Side-chain swaps in a nanobody directed at a Capnocytophaga cupin

The target is a cupin from Capnocytophaga, or possibly one domain of it. Its site consists of β-strands and their adjoining loops.

The target sequence is: MMTASMLKDVTYKDDKPNVEVILETEFTKEVRIAFKEGQIMKRHKAPRAIVVQVLEGKINFEVGETIYQLNKGDFITLKATIVHELKALENSVVRLSLSKYETQEIEKSKK

The binder, a 126-residue nanobody, starts as: EVQLVESGGGLVQAGDSLRLSCTASGRPLSRLLVAWFRQAPGKEREFVSVIQSGVSLIDYADSVRGRFSISADSAKNTVYLQMNSLKPEDTAVYYCAVPRRISLSSIRDPSKYDHWGQGTQVTVSS

In silico complex, binder last:
């Protein structure tokens, strides 16, 4: 059993969001992203599916041409390789859970 | 700029099925959140269903859950609304719409949507 906290000892950077791996398991990598108000995690994509959850604050989450405004407790999931961007509307703490498994079985068998 | 065109409406009897289509020009629907709304005469527009493929988002109004099914075909740049077990209460003009910016708590609010199709009439006789 491993335990960790996304909300203990949060530190921020002045020039960019502070990205830290908090816990890594056999099936996920659990990443904390701490944003000061106005900071942007610019357009990027993950190699595998992710869950992004706002633990504190408020985030504009852009996918494609739609901006989703996520509040505390809201979460969103993305398939692998979908381009996205995050902008903090206030000081925010975000959990990013990156899957360590491919979803090939689902993509091939159901399409 | 995006243009949305609904099709597939018509006159059917209660219990029948229809499939509506929302086709976009100018921009890929796979990059957009697409919702269906409907408006009966003398009533306000009400939420029916929503889809966004990239974020695994699908939702339905309670009144249609289990009877209606939303899907997308990126190759045809089309979103479908399969309407099964139709009731006279489903009679309305059906619109597809997309927003530019939206919160998760506002997805069902028609005032938060920026682009609308012209609508397609669905009439269900008893």
């Amino acid at each position: 059993m491993m335990t960790a906290s996304m909300l203990k000892d949060v530190t921020y950077k002045d020039d960019k969001p502070n990205v830290e791996v908090i816990l890594e398991t056999e099936f996920t990598k659990e990443v904390r992203i701490a944003f000061k108000e106005g900071q942007i995690m610019k357009r990027h994509k993950a190699p595998r599916a992710i869950v992004v959850q706002v633990l504190e604050g408020k985030i504009n989450f852009e996918v494609g041409e739609t901006i989703y405004q996520l509040n505390k407790g809201d979460f969103i999931t993305l398939k692998a390789t979908i381009v996205h961007e995050l902008k903090a509307l206030e000081n925010s703490v975000v959990r990013l859970s990156l899957s360590k498994y491919e979803t090939q079985e689902i993509e091939k068998s159901k399409k | 700029e995006v243009q949305l065109v609904e099709s597939g409406g018509g006159l059917v009897q209660a219990g029948d099925s229809l499939r509506l289509s929302c086709t976009a020009s100018g921009r890929p629907l796979s990059r957009l959140l697409v919702a269906w709304f409907r408006q009966a005469p003398g009533k306000e527009r009400e939420f029916v269903s929503v889809i966004q493929s990239g974020v695994s988002l699908i939702d339905y109004a309670d009144s249609v859950r289990g009877r209606f099914s939303i899907s997308a075909d990126s190759a045809k740049n089309t979103v479908y609304l399969q309407m099964n077990s139709l009731k006279p209460e489903d009679t309305a003009v059906y619109y597809c719409a997309v927003p530019r910016r939206i919160s998760l708590s506002s997805i069902r609010d028609p005032s938060k949507y920026d682009h609308w199709g012209q609508g397609t009439q669905v009439t269900v006789s008893s």

Numbering is sequential along each chain, not by an antibody scheme. Below, residues numbered 60 to 82 are the target's, and all others lie in the binder's CDR loops. All structures and outcomes come from computation rather than experiment.

The first trial makes R101Y in CDR3, where Arg101 rests on the target's Ile67. Set against the starting design, the variant's predicted binding is superior, and it becomes the working design. Tyr101 covers both Ile67 and Gln69, its ring probably offering the strand a broader face.

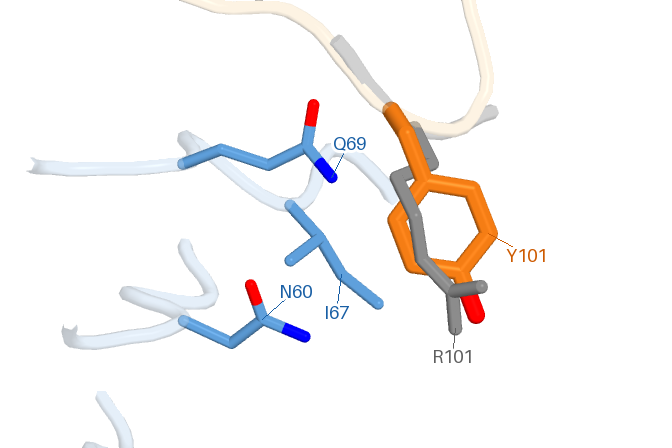
R101Y near target Asn60, Ile67 and Gln69, with the old side chain gray, the new one orange and target residues blue. In every panel, a dashed line is a polar contact in that particular model; some don't hold up in repeat predictions, and the text doesn't count them.

S103Q replaces a CDR3 serine that grazes Gln69. Modelled binding resembles that of the working design, so serine stays. Gln103 lies more fully against Gln69, apparently to little benefit.

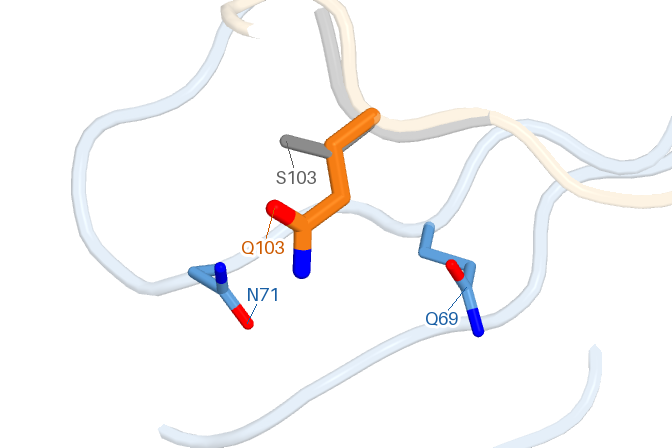
S103Q near target Gln69 and Asn71.

In CDR2, Q52V alters a glutamine in faint contact with Val63 and Tyr68. The swap is predicted to loosen binding and is dropped. The variant cannot be placed reliably on the target, so no contacts explain the loss.

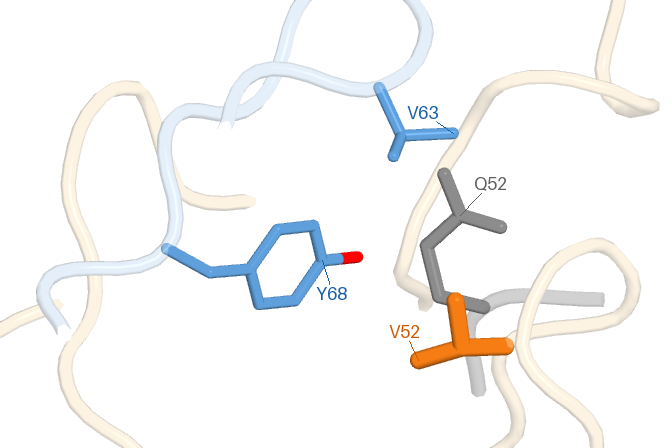
Q52V near target Val63 and Tyr68.

G54I adds a side chain where CDR2 skims Thr77, Leu78, Lys79 and Ile82. This binder is expected to bind more avidly than the working design, and the swap is kept. Ile54 settles against Val63 and Ile82, and covering this nonpolar patch seems to outweigh Val55 losing touch with Tyr68 and Ile76.

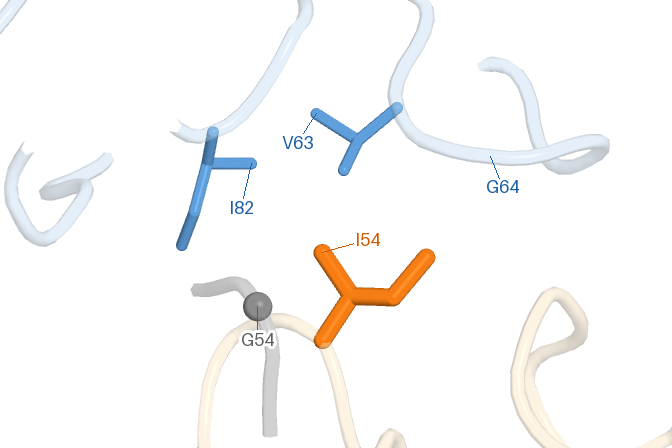
G54I near target Val63, Gly64 and Ile82.

Y101M removes the CDR3 ring lying on Ile67. It is expected to lower affinity, and tyrosine stays. Met101 reaches both Ile67 and Gln69, which suggests that a flat, rigid ring matters more than simply touching these residues.

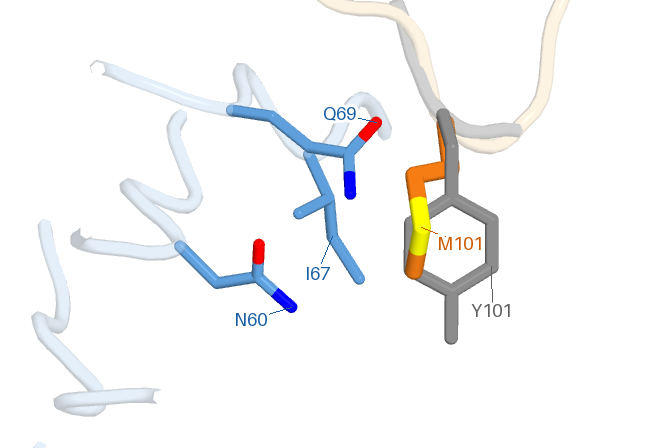
Y101M near target Asn60, Ile67 and Gln69.

L33V shortens a CDR1 leucine that leans on Tyr68 and hydrogen-bonds through its backbone to Thr66. The computed outcome is a steep decline in binding, and leucine is retained. Val33 keeps both contacts and also presses on Thr66, while Leu104 leaves Leu70. A β-branched residue may fit poorly here, though these changes hardly explain so large a loss.

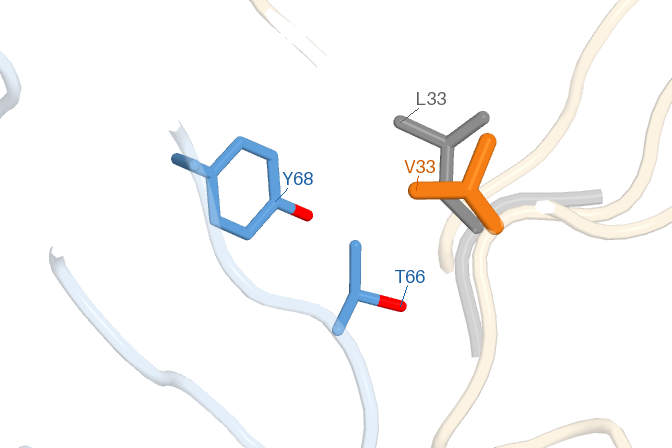
L33V near target Thr66 and Tyr68.

L32K puts a charge in CDR1 where Leu32 lies against Glu65. Predicted binding is indistinguishable from that of the working design, which stands. Lys32 adds a salt bridge to Glu65 and Arg31 closes against the same residue, but Leu33 parts from Tyr68, perhaps cancelling the gain.

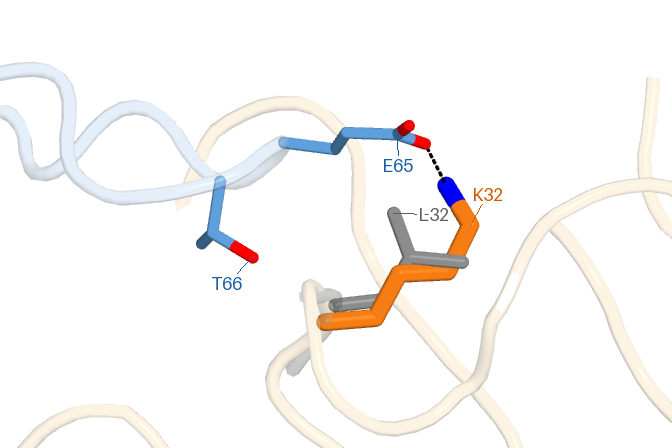
L32K near target Glu65 and Thr66.

L104N exchanges a CDR3 leucine touching Leu70 for a polar residue. Modelled binding matches that of the working design, and leucine stays. Asn104 merely brushes Asp74, so the Leu70 contact appears dispensable.

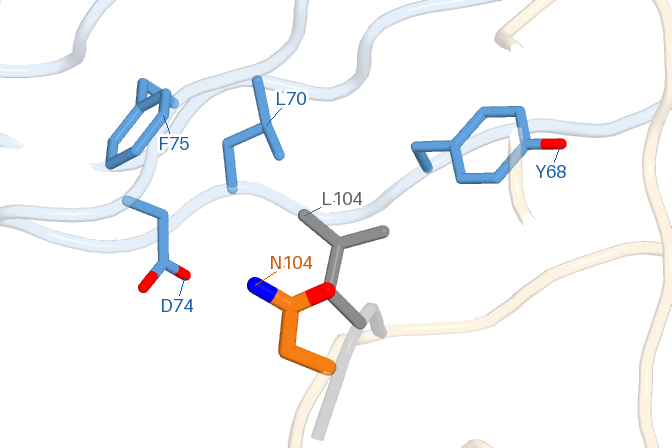
L104N near target Tyr68, Leu70, Asp74 and Phe75.

Q52D returns to the CDR2 glutamine, now loosely adjoining Val63, Thr66 and Tyr68. Built into the working design, it greatly tightens predicted binding and is carried forward. Asp52 hydrogen-bonds to Tyr68, Val55 regains Tyr68 and Ile76, and Arg100 forms a salt bridge with Glu62. A short carboxylate plausibly meets the tyrosine hydroxyl at a distance that lets the neighbouring loops settle.

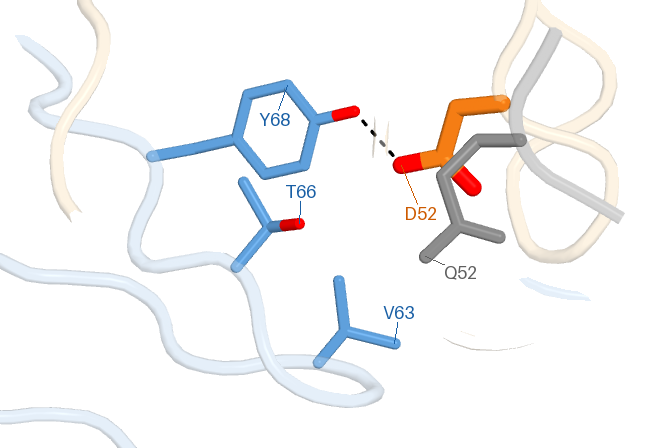
Q52D near target Val63, Thr66 and Tyr68.

L33Y enlarges the CDR1 leucine that bonds to Thr66 and rests on Tyr68. The variant is expected to bind far less avidly than the working design and is discarded. Tyr33 still meets Tyr68 but loses the backbone bond. Arg31 gives up its Gly64 contact and its backbone bond to Glu65, and Leu32 leaves Glu65, suggesting that the ring pushes CDR1 out of place.

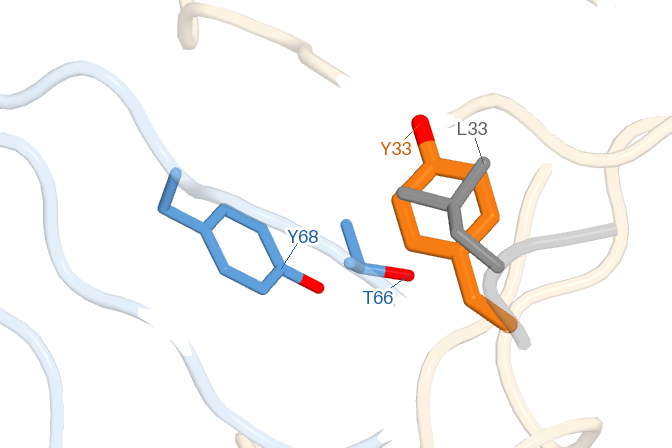
L33Y near target Thr66 and Tyr68.

S103K lengthens the CDR3 serine that just reaches Gln69. It is expected to reduce affinity and is not kept. Lys103 lies against Gln69 as glutamine did without penalty, so its positive charge may be the liability.

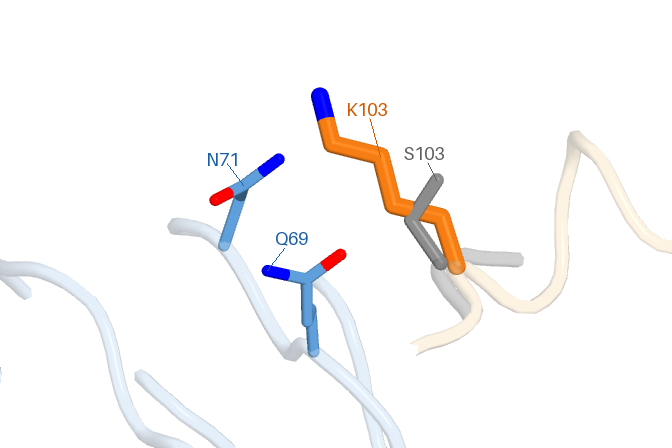
S103K near target Gln69 and Asn71.

I54L reshapes the CDR2 side chain covering Val63 and Ile82. The outcome is no appreciable change in computed binding, and isoleucine remains. Leu54 covers the same pair, implying that nonpolar bulk counts for more than branching.

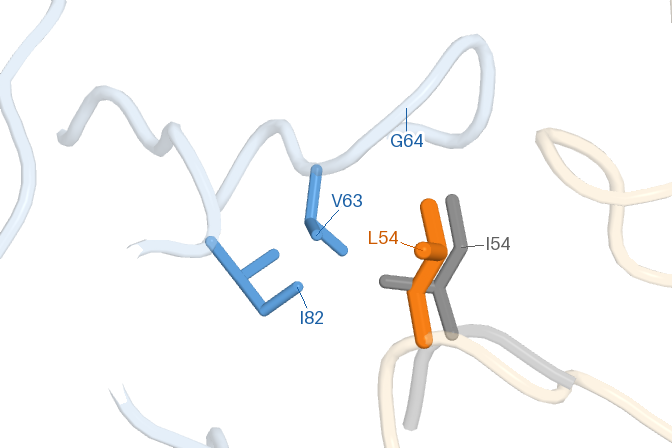
I54L near target Val63, Gly64 and Ile82.

L104H replaces the CDR3 leucine, which now contacts Tyr68, Leu70 and Asp74. Set against the working design, the variant has comparable predicted binding and is not adopted. His104 makes no persistent target contact, again suggesting that this position contributes little.

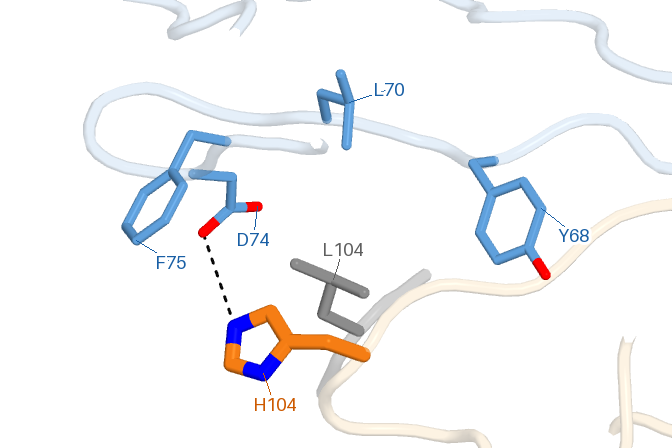
L104H near target Tyr68, Leu70, Asp74 and Phe75.

D52S removes the CDR2 carboxylate bonded to Tyr68. Modelled binding trails that of the working design, so aspartate stays. Ser52 also hydrogen-bonds to Tyr68, and Arg27 gains packing against Glu65, but a neutral hydroxyl is probably a weaker partner for the tyrosine.

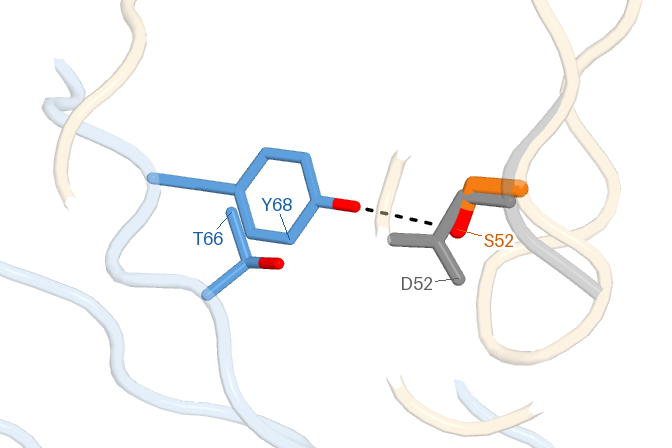
D52S near target Thr66 and Tyr68.

R100S truncates a CDR3 arginine that pairs with Glu62, bonds to the Glu65 backbone, and holds Ile67 by both packing and a backbone hydrogen bond. The swap loosens predicted binding and is set aside. Ser100 keeps only the backbone bond to Ile67. Tyr101 gains hydrogen bonds to Asn60 and Gln69, which apparently cannot replace the arginine's contacts.

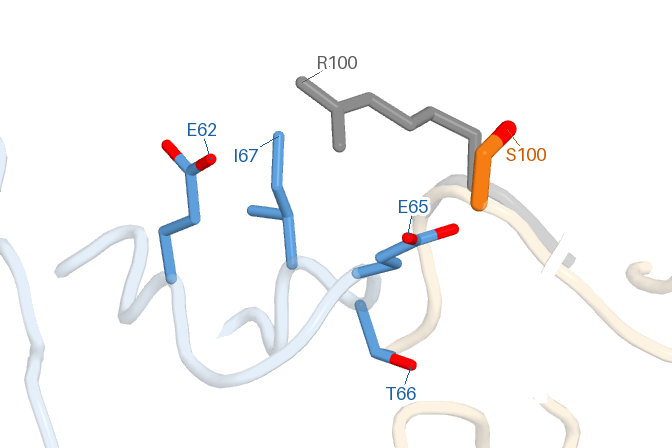
R100S near target Glu62, Glu65, Thr66 and Ile67.

V55I extends a CDR2 valine seated on Val63, Tyr68 and Ile76. This binder is expected to bind about as avidly as the working design, which is unchanged. Ile55 additionally reaches Leu78, but valine seems to cover enough of the patch already.

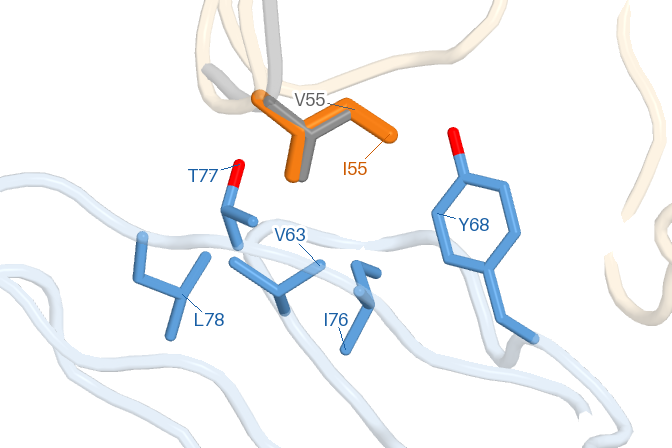
V55I near target Val63, Tyr68, Ile76, Thr77 and Leu78.

D52E adds a methylene to the CDR2 acid bonded to Tyr68. It is expected to lower affinity, and aspartate is retained. Glu52 only grazes Tyr68, Val55 loses Tyr68 and Ile76, and Leu104 loses Asp74. With the charge unchanged, excess length is the likely cause.

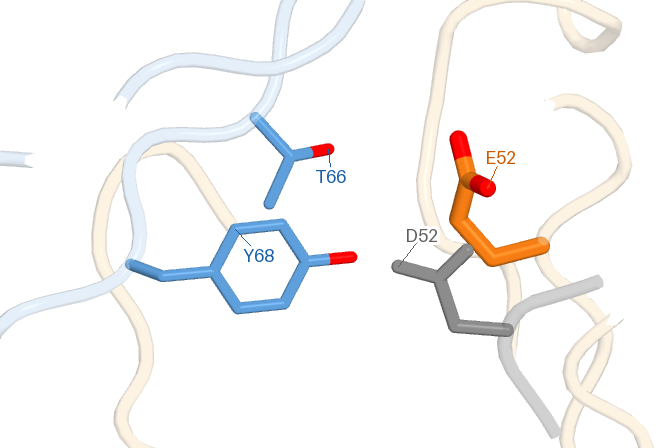
D52E near target Thr66 and Tyr68.

R100Y substitutes a ring for the CDR3 arginine engaging Glu62, Glu65 and Ile67. The computed outcome is a decline in binding, and arginine stays. Tyr100 preserves both Ile67 contacts, and Tyr101 again bonds to Asn60 and Gln69, but the links to Glu62 and Glu65 vanish. Serine loses them too, pointing to the guanidinium group as the useful feature.

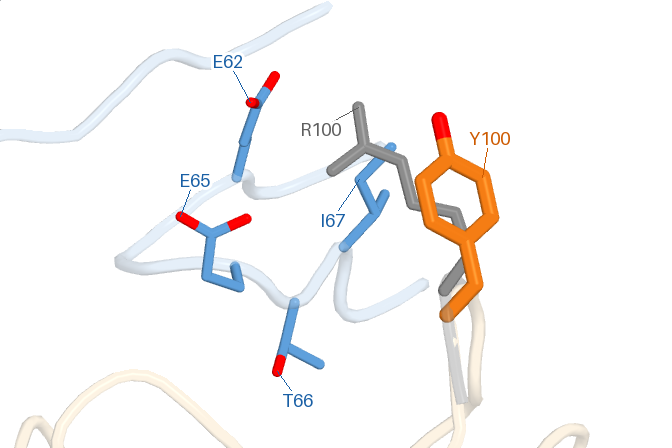
R100Y near target Glu62, Glu65, Thr66 and Ile67.

The best design overall carries Q52D+G54I+R101Y. Its interface is modelled with confidence, and it is predicted to bind far better than the starting nanobody.

Its sequence is: EVQLVESGGGLVQAGDSLRLSCTASGRPLSRLLVAWFRQAPGKEREFVSVIDSIVSLIDYADSVRGRFSISADSAKNTVYLQMNSLKPEDTAVYYCAVPRYISLSSIRDPSKYDHWGQGTQVTVSS

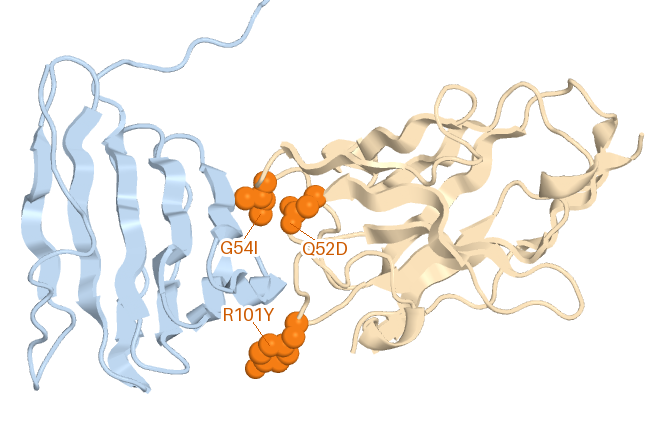
The final complex, with the target pale blue, the binder pale orange and the Q52D+G54I+R101Y side chains as orange spheres.

The predictions favor a binder that follows the target from Glu65 to Gln69 with backbone hydrogen bonds from Arg31, Leu33, Arg100 and Ile102. Around the target's Tyr68, they favor leucine at binder position 33 and the short acid aspartate at 52. Aliphatic side chains at 54 and 55 suit the patch formed by Val63, Ile76 and Ile82. Arginine at 100 reaches Glu62 and the Glu65 backbone, and tyrosine at 101 covers Ile67 and Gln69.

Positions 32 and 104 tolerate the swaps tried, and 103 accepts serine or glutamine. The predictions argue most strongly against valine or tyrosine at 33. They also disfavor a longer or uncharged residue at 52, glycine at 54, loss of arginine at 100, a flexible chain in place of the ring at 101, and lysine at 103.